The target was the chemoreceptor glutamine deamidase CheD from Cytophagales, possibly a single domain of the full protein. The site comprised one face of a helix, the neighbouring strands and the loops around them. The binder was a 123-residue nanobody.

Target sequence: MRTHVLNIGEVKTDATPSIFTCFGLGSCIGLFVQDRATGISGGAHILLPEDVKANAKDGKCYNVKDALERLFMHFIRGGSTLDTLRAKFVGGANIITASGNVGEKNIRSVIDHLVAHRIFIAALDVGGSSSRTAHFHSCTSELRVRTAENNQYKIF

Starting nanobody sequence: QVQLVESGGGLVQAGGSLRLSCAASGATISTFLMTWFRQAPGKEREFVAAVIGAGGTTTYLPSVKGRFTISRDNAKNTVYLQMSSLKPEDTAVYYCGGKDSSSPLSFFGGGYWGQGTQVTVSS

Residues are numbered sequentially along each chain, not by an antibody convention. All structures and binding outcomes were predicted by computation, and none was measured. Each candidate was built on and compared with the current lead, initially the starting nanobody, and every edit refers to the binder.

## Candidate 1: S103K

Ser103 in CDR3 only grazed target Asp125 and Lys154. Variant S103K was predicted to behave as a severely compromised binder and was dropped. It could not be placed reliably on the target. A long, positive side chain so near target Lys154 may have caused crowding or repulsion.

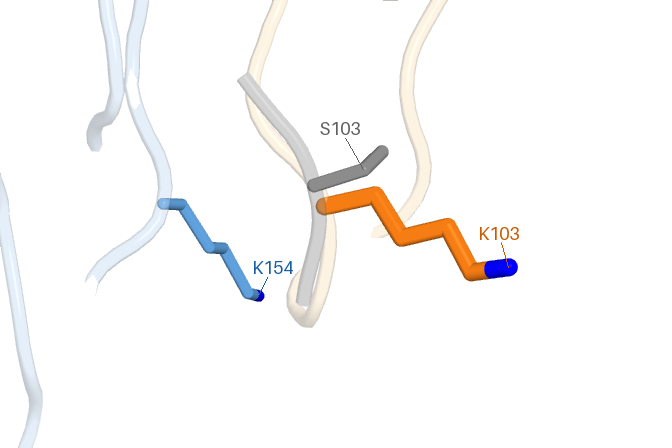
S103K is overlaid on the earlier design's pose near target Lys154, with the old side chain in gray, the new one in orange and the target in blue. The close-ups each come from a single predicted structure, whose polar contacts are dashed; the text follows the consensus of the predictions, so the two can differ.

## Candidate 2: K99Q

Lys99 in CDR3 lay against target Leu124 and hydrogen-bonded to the backbone of target Val126. The K99Q variant was predicted to bind far better and became the current lead. Gln99 kept these interactions, added packing against target Asp125 and Val126, and formed a hydrogen bond to Asp125. Elsewhere, binder Ser101 and Pro104 engaged target Lys154, while binder Glu44 lost its salt bridge to target Arg86. A neutral amide, able to both donate and accept hydrogen bonds, probably fitted this stretch of strand better than the longer, charged lysine.

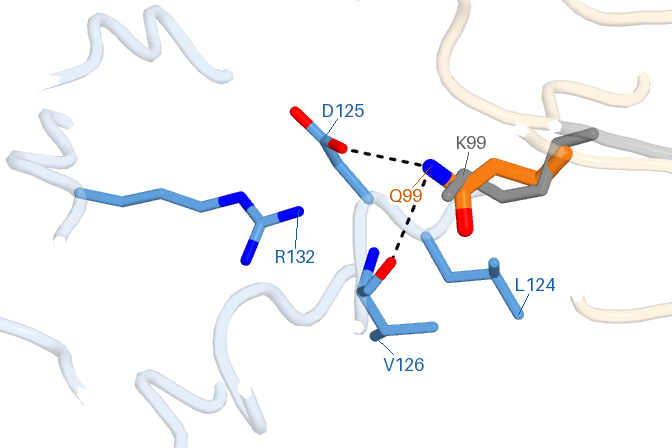
K99Q is shown with target Leu124, Asp125, Val126 and Arg132.

## Candidate 3: F108S

Phe108 in CDR3 rested on target Arg86 and Ala122. Introducing F108S improved predicted binding, and the edit was carried forward. Ser108 made no stable contact with the target, so the contacts did not explain the gain. Removing the bulky ring may have let the loop settle more easily.

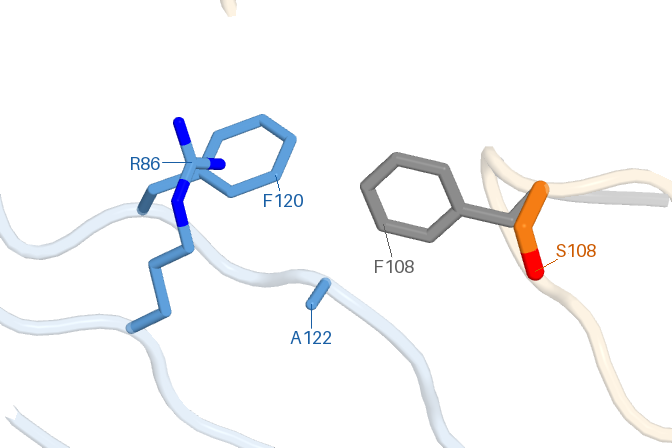
F108S is shown with target Arg86, Phe120 and Ala122.

## Candidate 4: S103T

In the current lead, Ser103 had no persistent contact with the target. With S103T, predicted recognition was about equal to that of the lead, and serine was retained. Thr103 likewise stayed clear of the target. The position appeared to accept a small, neutral side chain where it had not accepted lysine.

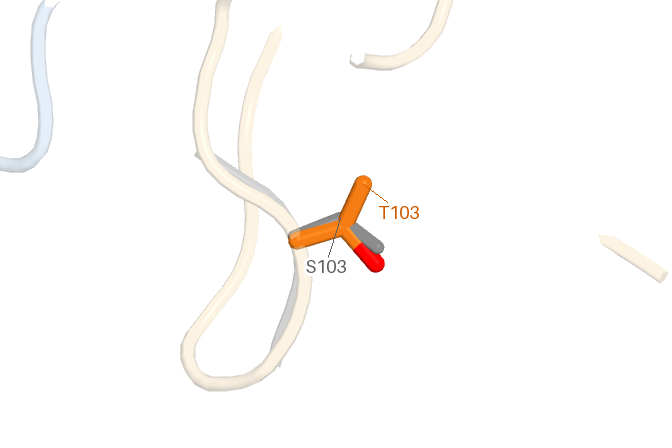
S103T is shown with no target residue close enough to be drawn.

## Candidate 5: F32L and S101Q

Phe32 in CDR1 lay against target Gly128, and Ser101 in CDR3 made a backbone hydrogen bond to target Lys154. The computed effect of F32L with S101Q on binding was unfavorable, and neither was kept. Gln101 preserved the backbone bond, but Leu32 no longer reached the target. Binder Thr57 and Thr59 lost some helix contacts, and binder Lys65 came near the like-charged target Arg108. These shifts may have contributed, but neither edit could be singled out.

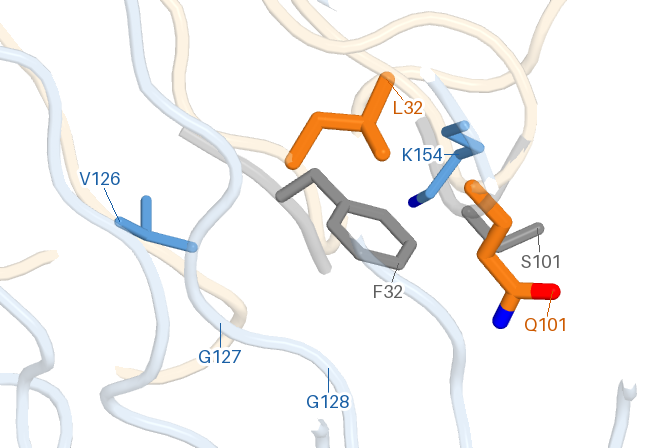
F32L and S101Q are shown with target Val126, Gly127, Gly128 and Lys154.

## Candidate 6: L105I and S106N

Leu105 in CDR3 paired backbone to backbone with target Leu124 and also packed against it. Ser106 only brushed target Ala122, Ala123 and Phe156. The variant with L105I and S106N behaved as a weaker binder in the prediction and was set aside. Both new residues kept the old contacts. Binder Ser108 gained a hydrogen bond to target Arg86, while binder Gln99 lost its packing against target Val126. Either edit might have disturbed the loop's fit, but the contacts gave no clear cause.

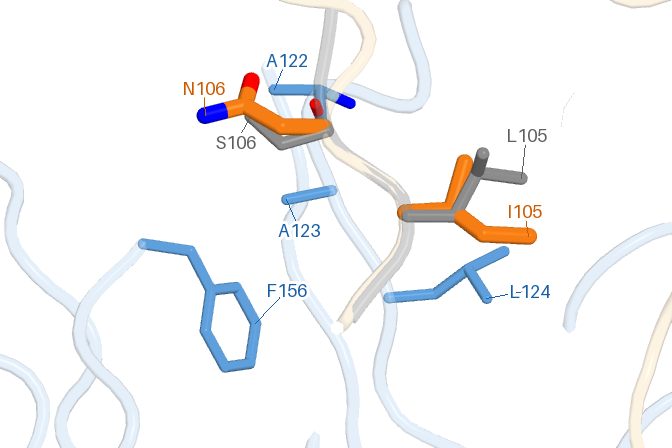
L105I and S106N are shown with target Ala122, Ala123, Leu124 and Phe156.

## Candidate 7: L33Y and T59M

Leu33 in CDR1 contacted target Leu124 and Val126. Thr59 in CDR2 lay against target Arg108 and Ile111 and hydrogen-bonded to target Asp112. The variant combining L33Y and T59M was predicted to bind far worse and was dropped. No dependable complex emerged. Both edits added bulk within the interface, and methionine lacks the hydroxyl that could bond to Asp112, so either or both may have been responsible.

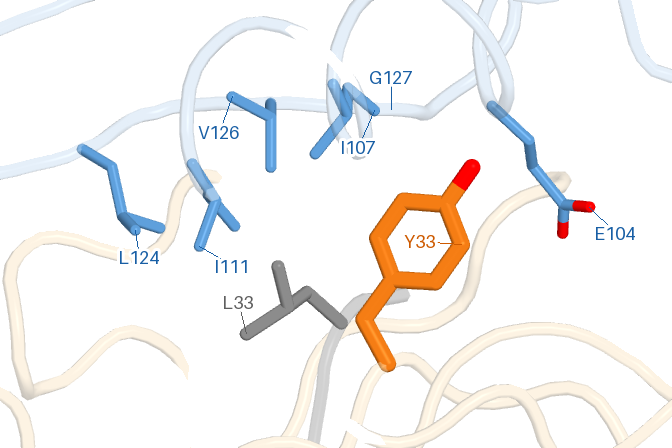
L33Y is shown with target Glu104, Ile107, Ile111, Leu124, Val126 and Gly127.

## Candidate 8: Q99I

Gln99 packed against target Asp125 and Val126, hydrogen-bonding to the former and to the backbone of the latter. Introducing Q99I caused a large decline in predicted binding, so glutamine stayed. Ile99 touched only target Leu124. Binder Thr57 also lost its hydrogen bonds to target Glu104, and binder Phe32 left target Gly128. Isoleucine's side chain cannot form hydrogen bonds, which suggested that glutamine's polar tip mattered more here than hydrophobic contact.

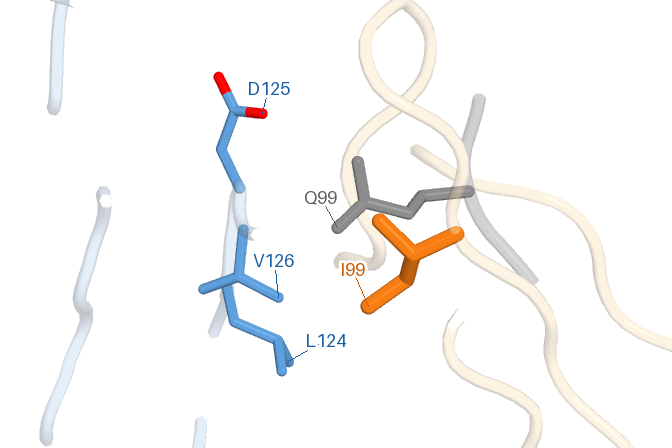
Q99I is shown with target Leu124, Asp125 and Val126.

## Candidate 9: T58H

Thr58 in CDR2 made only marginal contact with target Arg108. In the T58H variant, modelled recognition roughly matched that of the current lead, and the edit was not adopted. His58 was just as peripheral, although neighbouring Thr57 lost its backbone hydrogen bond to target Glu104. The side chain at 58 probably contributed little to the interface.

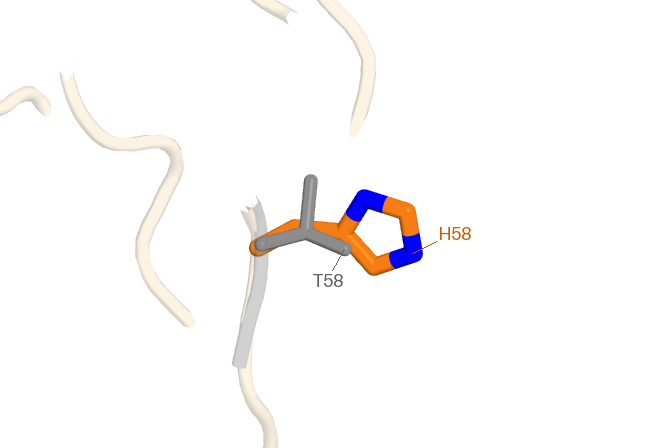
T58H is shown without target residues, as none lay close enough.

## Candidate 10: P104V and F107V

In CDR3, Pro104 sat against target Asp125, Lys154 and Phe156. Phe107 contacted target Phe120 and Ala122 and paired with the Ala122 backbone. The predicted effect of P104V with F107V was favorable, and the pair entered the current lead. Both valines preserved these contacts. Binder Glu44, Phe47 and Gln99 gained packing against target Phe120, Ile121 and Leu124, respectively, while binder Phe32 lost its contact and Thr57 its bonds to target Glu104. Valine favors an extended backbone and may have suited a loop running along a target strand, but the edits were not tested separately.

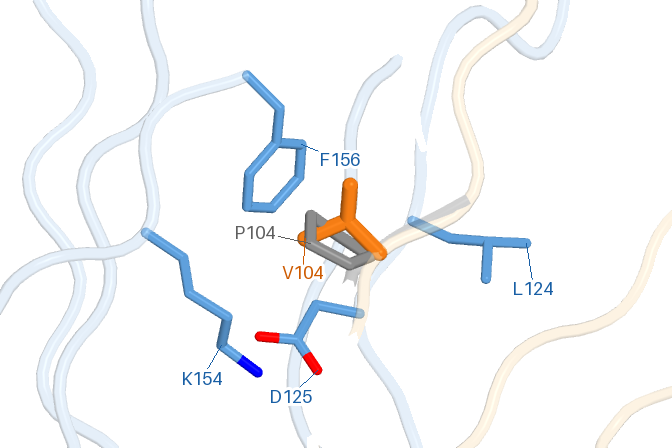
P104V is shown with target Leu124, Asp125, Lys154 and Phe156.

## Candidate 11: L33T

Leu33 rested on target Leu124 and Val126. Variant L33T was predicted to behave much like the current lead and was not carried forward. The shorter Thr33 reached Val126 alone, suggesting that contact with Leu124 from this position was dispensable.

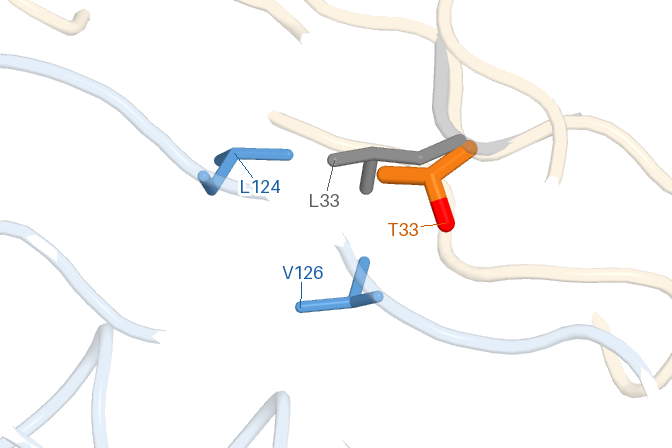
L33T is shown with target Leu124 and Val126.

## Candidate 12: L105S

Leu105 both packed against target Leu124 and hydrogen-bonded to it through the backbone. The L105S variant was predicted to bind far worse and was discarded. The model found no convincing placement for it. Serine can make the same backbone bond, so the loss probably came from removing the hydrophobic side chain that covered Leu124 and may have shielded that bond from water.

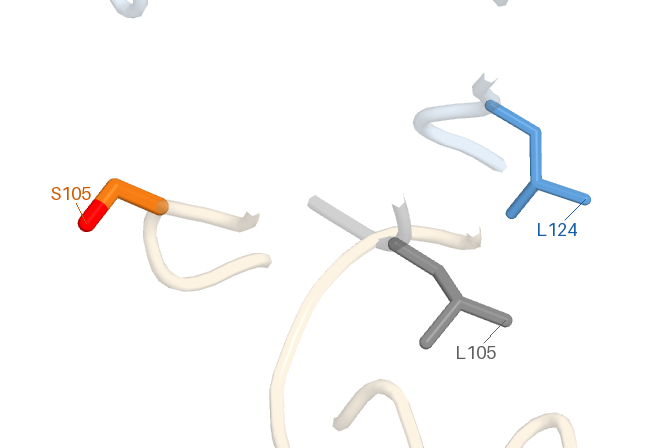
L105S is overlaid on the earlier design's pose beside target Leu124.

## Candidate 13: V104S

Val104 contacted target Asp125, Lys154 and Phe156. Introducing V104S produced no appreciable shift in predicted binding, and valine was retained. Ser104 still met Asp125 and Phe156 but no longer packed against Lys154, and binder Lys65 approached the like-charged target Arg108. Unlike its neighbour at 105, this position did not appear to need a hydrophobic side chain.

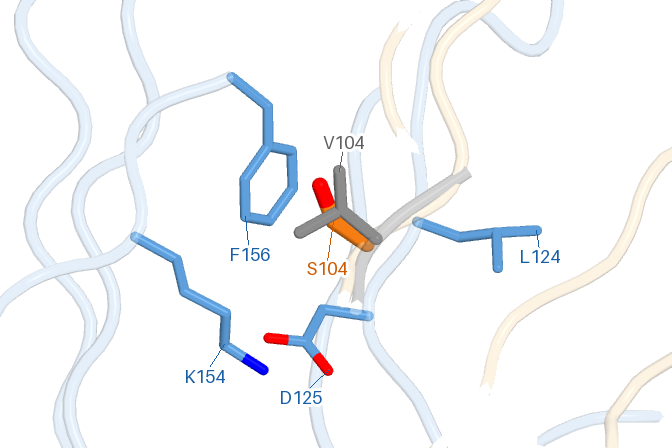
V104S is shown with target Leu124, Asp125, Lys154 and Phe156.

## Candidate 14: Q99Y and V107F

Gln99 lay along target Leu124, Asp125 and Val126, hydrogen-bonding to the last two. Val107 contacted target Phe120 and paired with Ala122. With Q99Y and V107F, predicted recognition was far poorer than in the current lead, and both edits were rejected. No reliable complex was obtained. Phenylalanine at 107 had been accommodated in earlier leads, so the likelier cause was a tyrosine ring unable to reproduce glutamine's fit, although the pair did not isolate it.

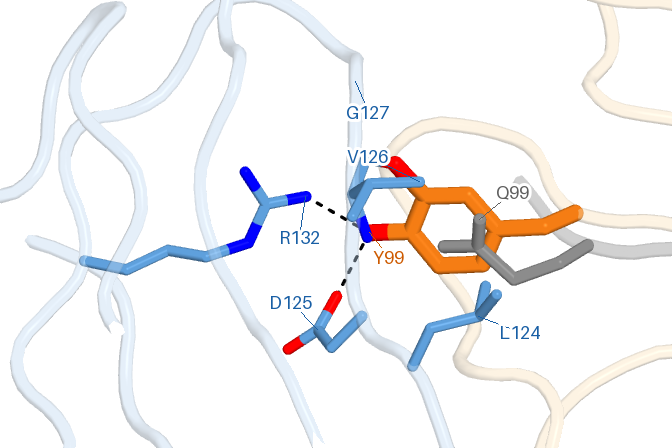
Q99Y is shown with target Leu124, Asp125, Val126, Gly127 and Arg132.

## Candidate 15: S106Y

Ser106 made only glancing contact with target Ala122 and Ala123. The computed effect of S106Y on binding was strongly unfavorable, and serine stayed. The variant could not be positioned with confidence. Residue 106 lay between two residues paired with the target backbone, where there was probably little room for a ring despite the sparse contacts.

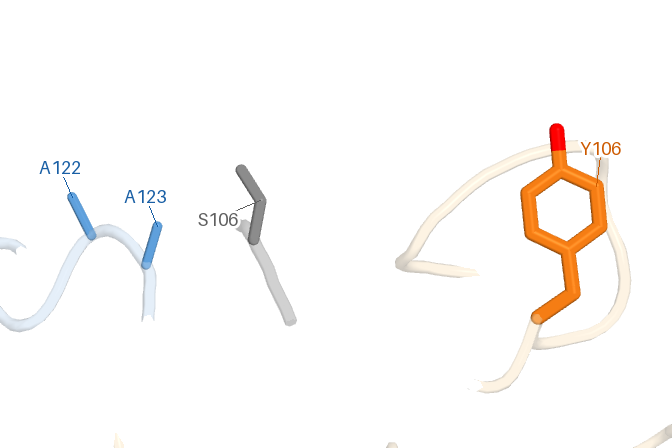
S106Y is overlaid on the earlier design's pose near target Ala122 and Ala123.

## Candidate 16: T59F

Thr59 lay against target Ile111 and hydrogen-bonded to target Asp112. Variant T59F behaved as a much weaker binder in the prediction and was dropped. It yielded no trustworthy arrangement on the target. Phenylalanine probably crowded the helix while forfeiting the bond to Asp112. The same explanation could apply to the earlier methionine at this position.

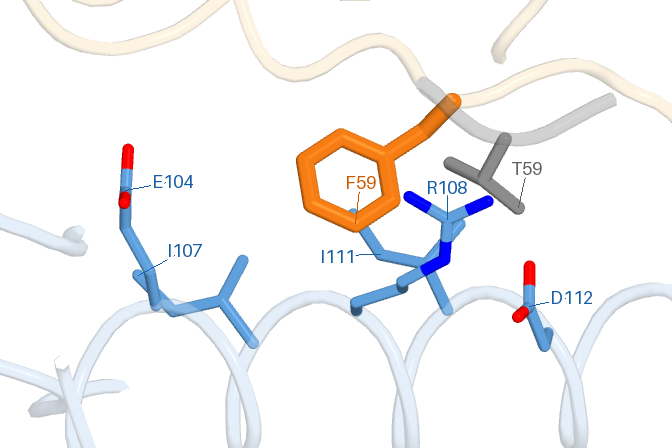
T59F is shown with target Glu104, Ile107, Arg108, Ile111 and Asp112.

## Candidate 17: L33M

Leu33 again started from its contacts with target Leu124 and Val126. The L33M variant was predicted to bind about as well as the current lead and was not adopted. Met33 kept these contacts and extended to target Ile107. Binder Thr57 regained a hydrogen bond to target Glu104, while binder Gln99 lost its packing against target Val126. The position appeared to tolerate varied non-aromatic side chains, with no net benefit from extra reach.

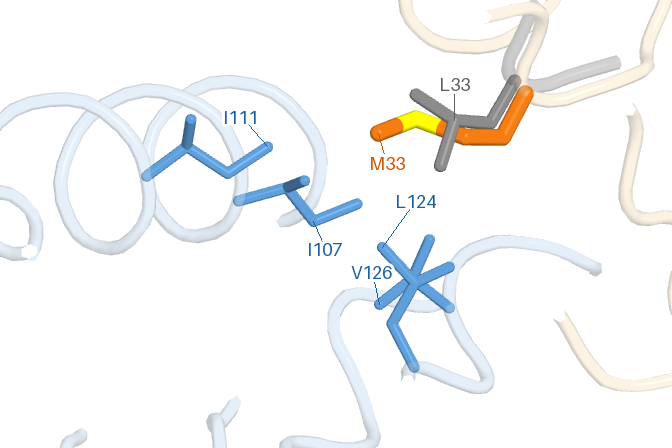
L33M is shown with target Ile107, Ile111, Leu124 and Val126.

## Final design

The best design overall was candidate 10, which carried K99Q, P104V, F107V and F108S, all in CDR3. It was predicted to bind far better than the starting nanobody, and its interface was modelled with confidence.

Final nanobody sequence: QVQLVESGGGLVQAGGSLRLSCAASGATISTFLMTWFRQAPGKEREFVAAVIGAGGTTTYLPSVKGRFTISRDNAKNTVYLQMSSLKPEDTAVYYCGGQDSSSVLSVSGGGYWGQGTQVTVSS

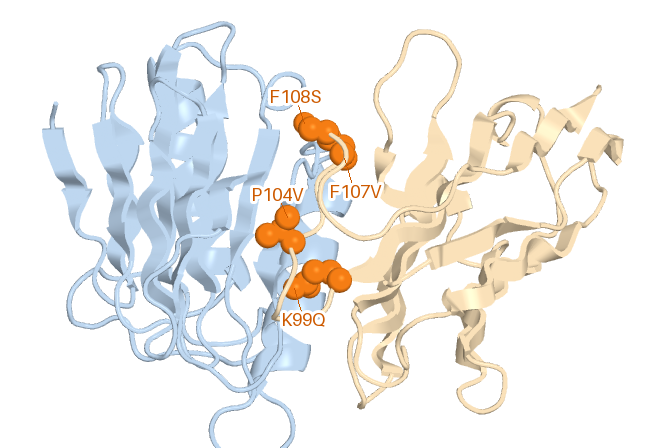
The final complex is shown with the target in pale blue, the binder in pale orange and the side chains that differ from the start as orange spheres.

## What the predictions favored

The predictions favored a CDR3 running along target Ala122 to Val126, with backbone pairing through binder residues 105 and 107. Glutamine was the preferred residue at binder position 99, where it hydrogen-bonded to target Asp125 and Val126. Position 105 favored leucine against target Leu124. Positions 103, 106 and 108 were best kept small, and valines at 104 and 107 were favorable as a pair, although serine served about as well at 104.

On the target helix, the predictions favored a small hydroxyl-bearing residue at binder position 59, with threonine meeting target Ile111 and Asp112. Binder Phe47 and Ile52 also covered the helix, the backbone of binder Ala54 and Gly55 bonded to target Glu104, and binder Glu44 formed a salt bridge with target Arg86, but none of these was varied. Binder position 33 accepted leucine, threonine or methionine, and position 58 accepted histidine.

The edits to avoid, on these predictions, were isoleucine at 99, lysine at 103, serine at 105, and aromatic rings at 59 or 106. Tyrosine at 33 or 99 and methionine at 59 were also suspect, though each was tried only alongside another edit. Overall, the modelled site favored well-placed hydrogen bonds and close-fitting side chains over added bulk.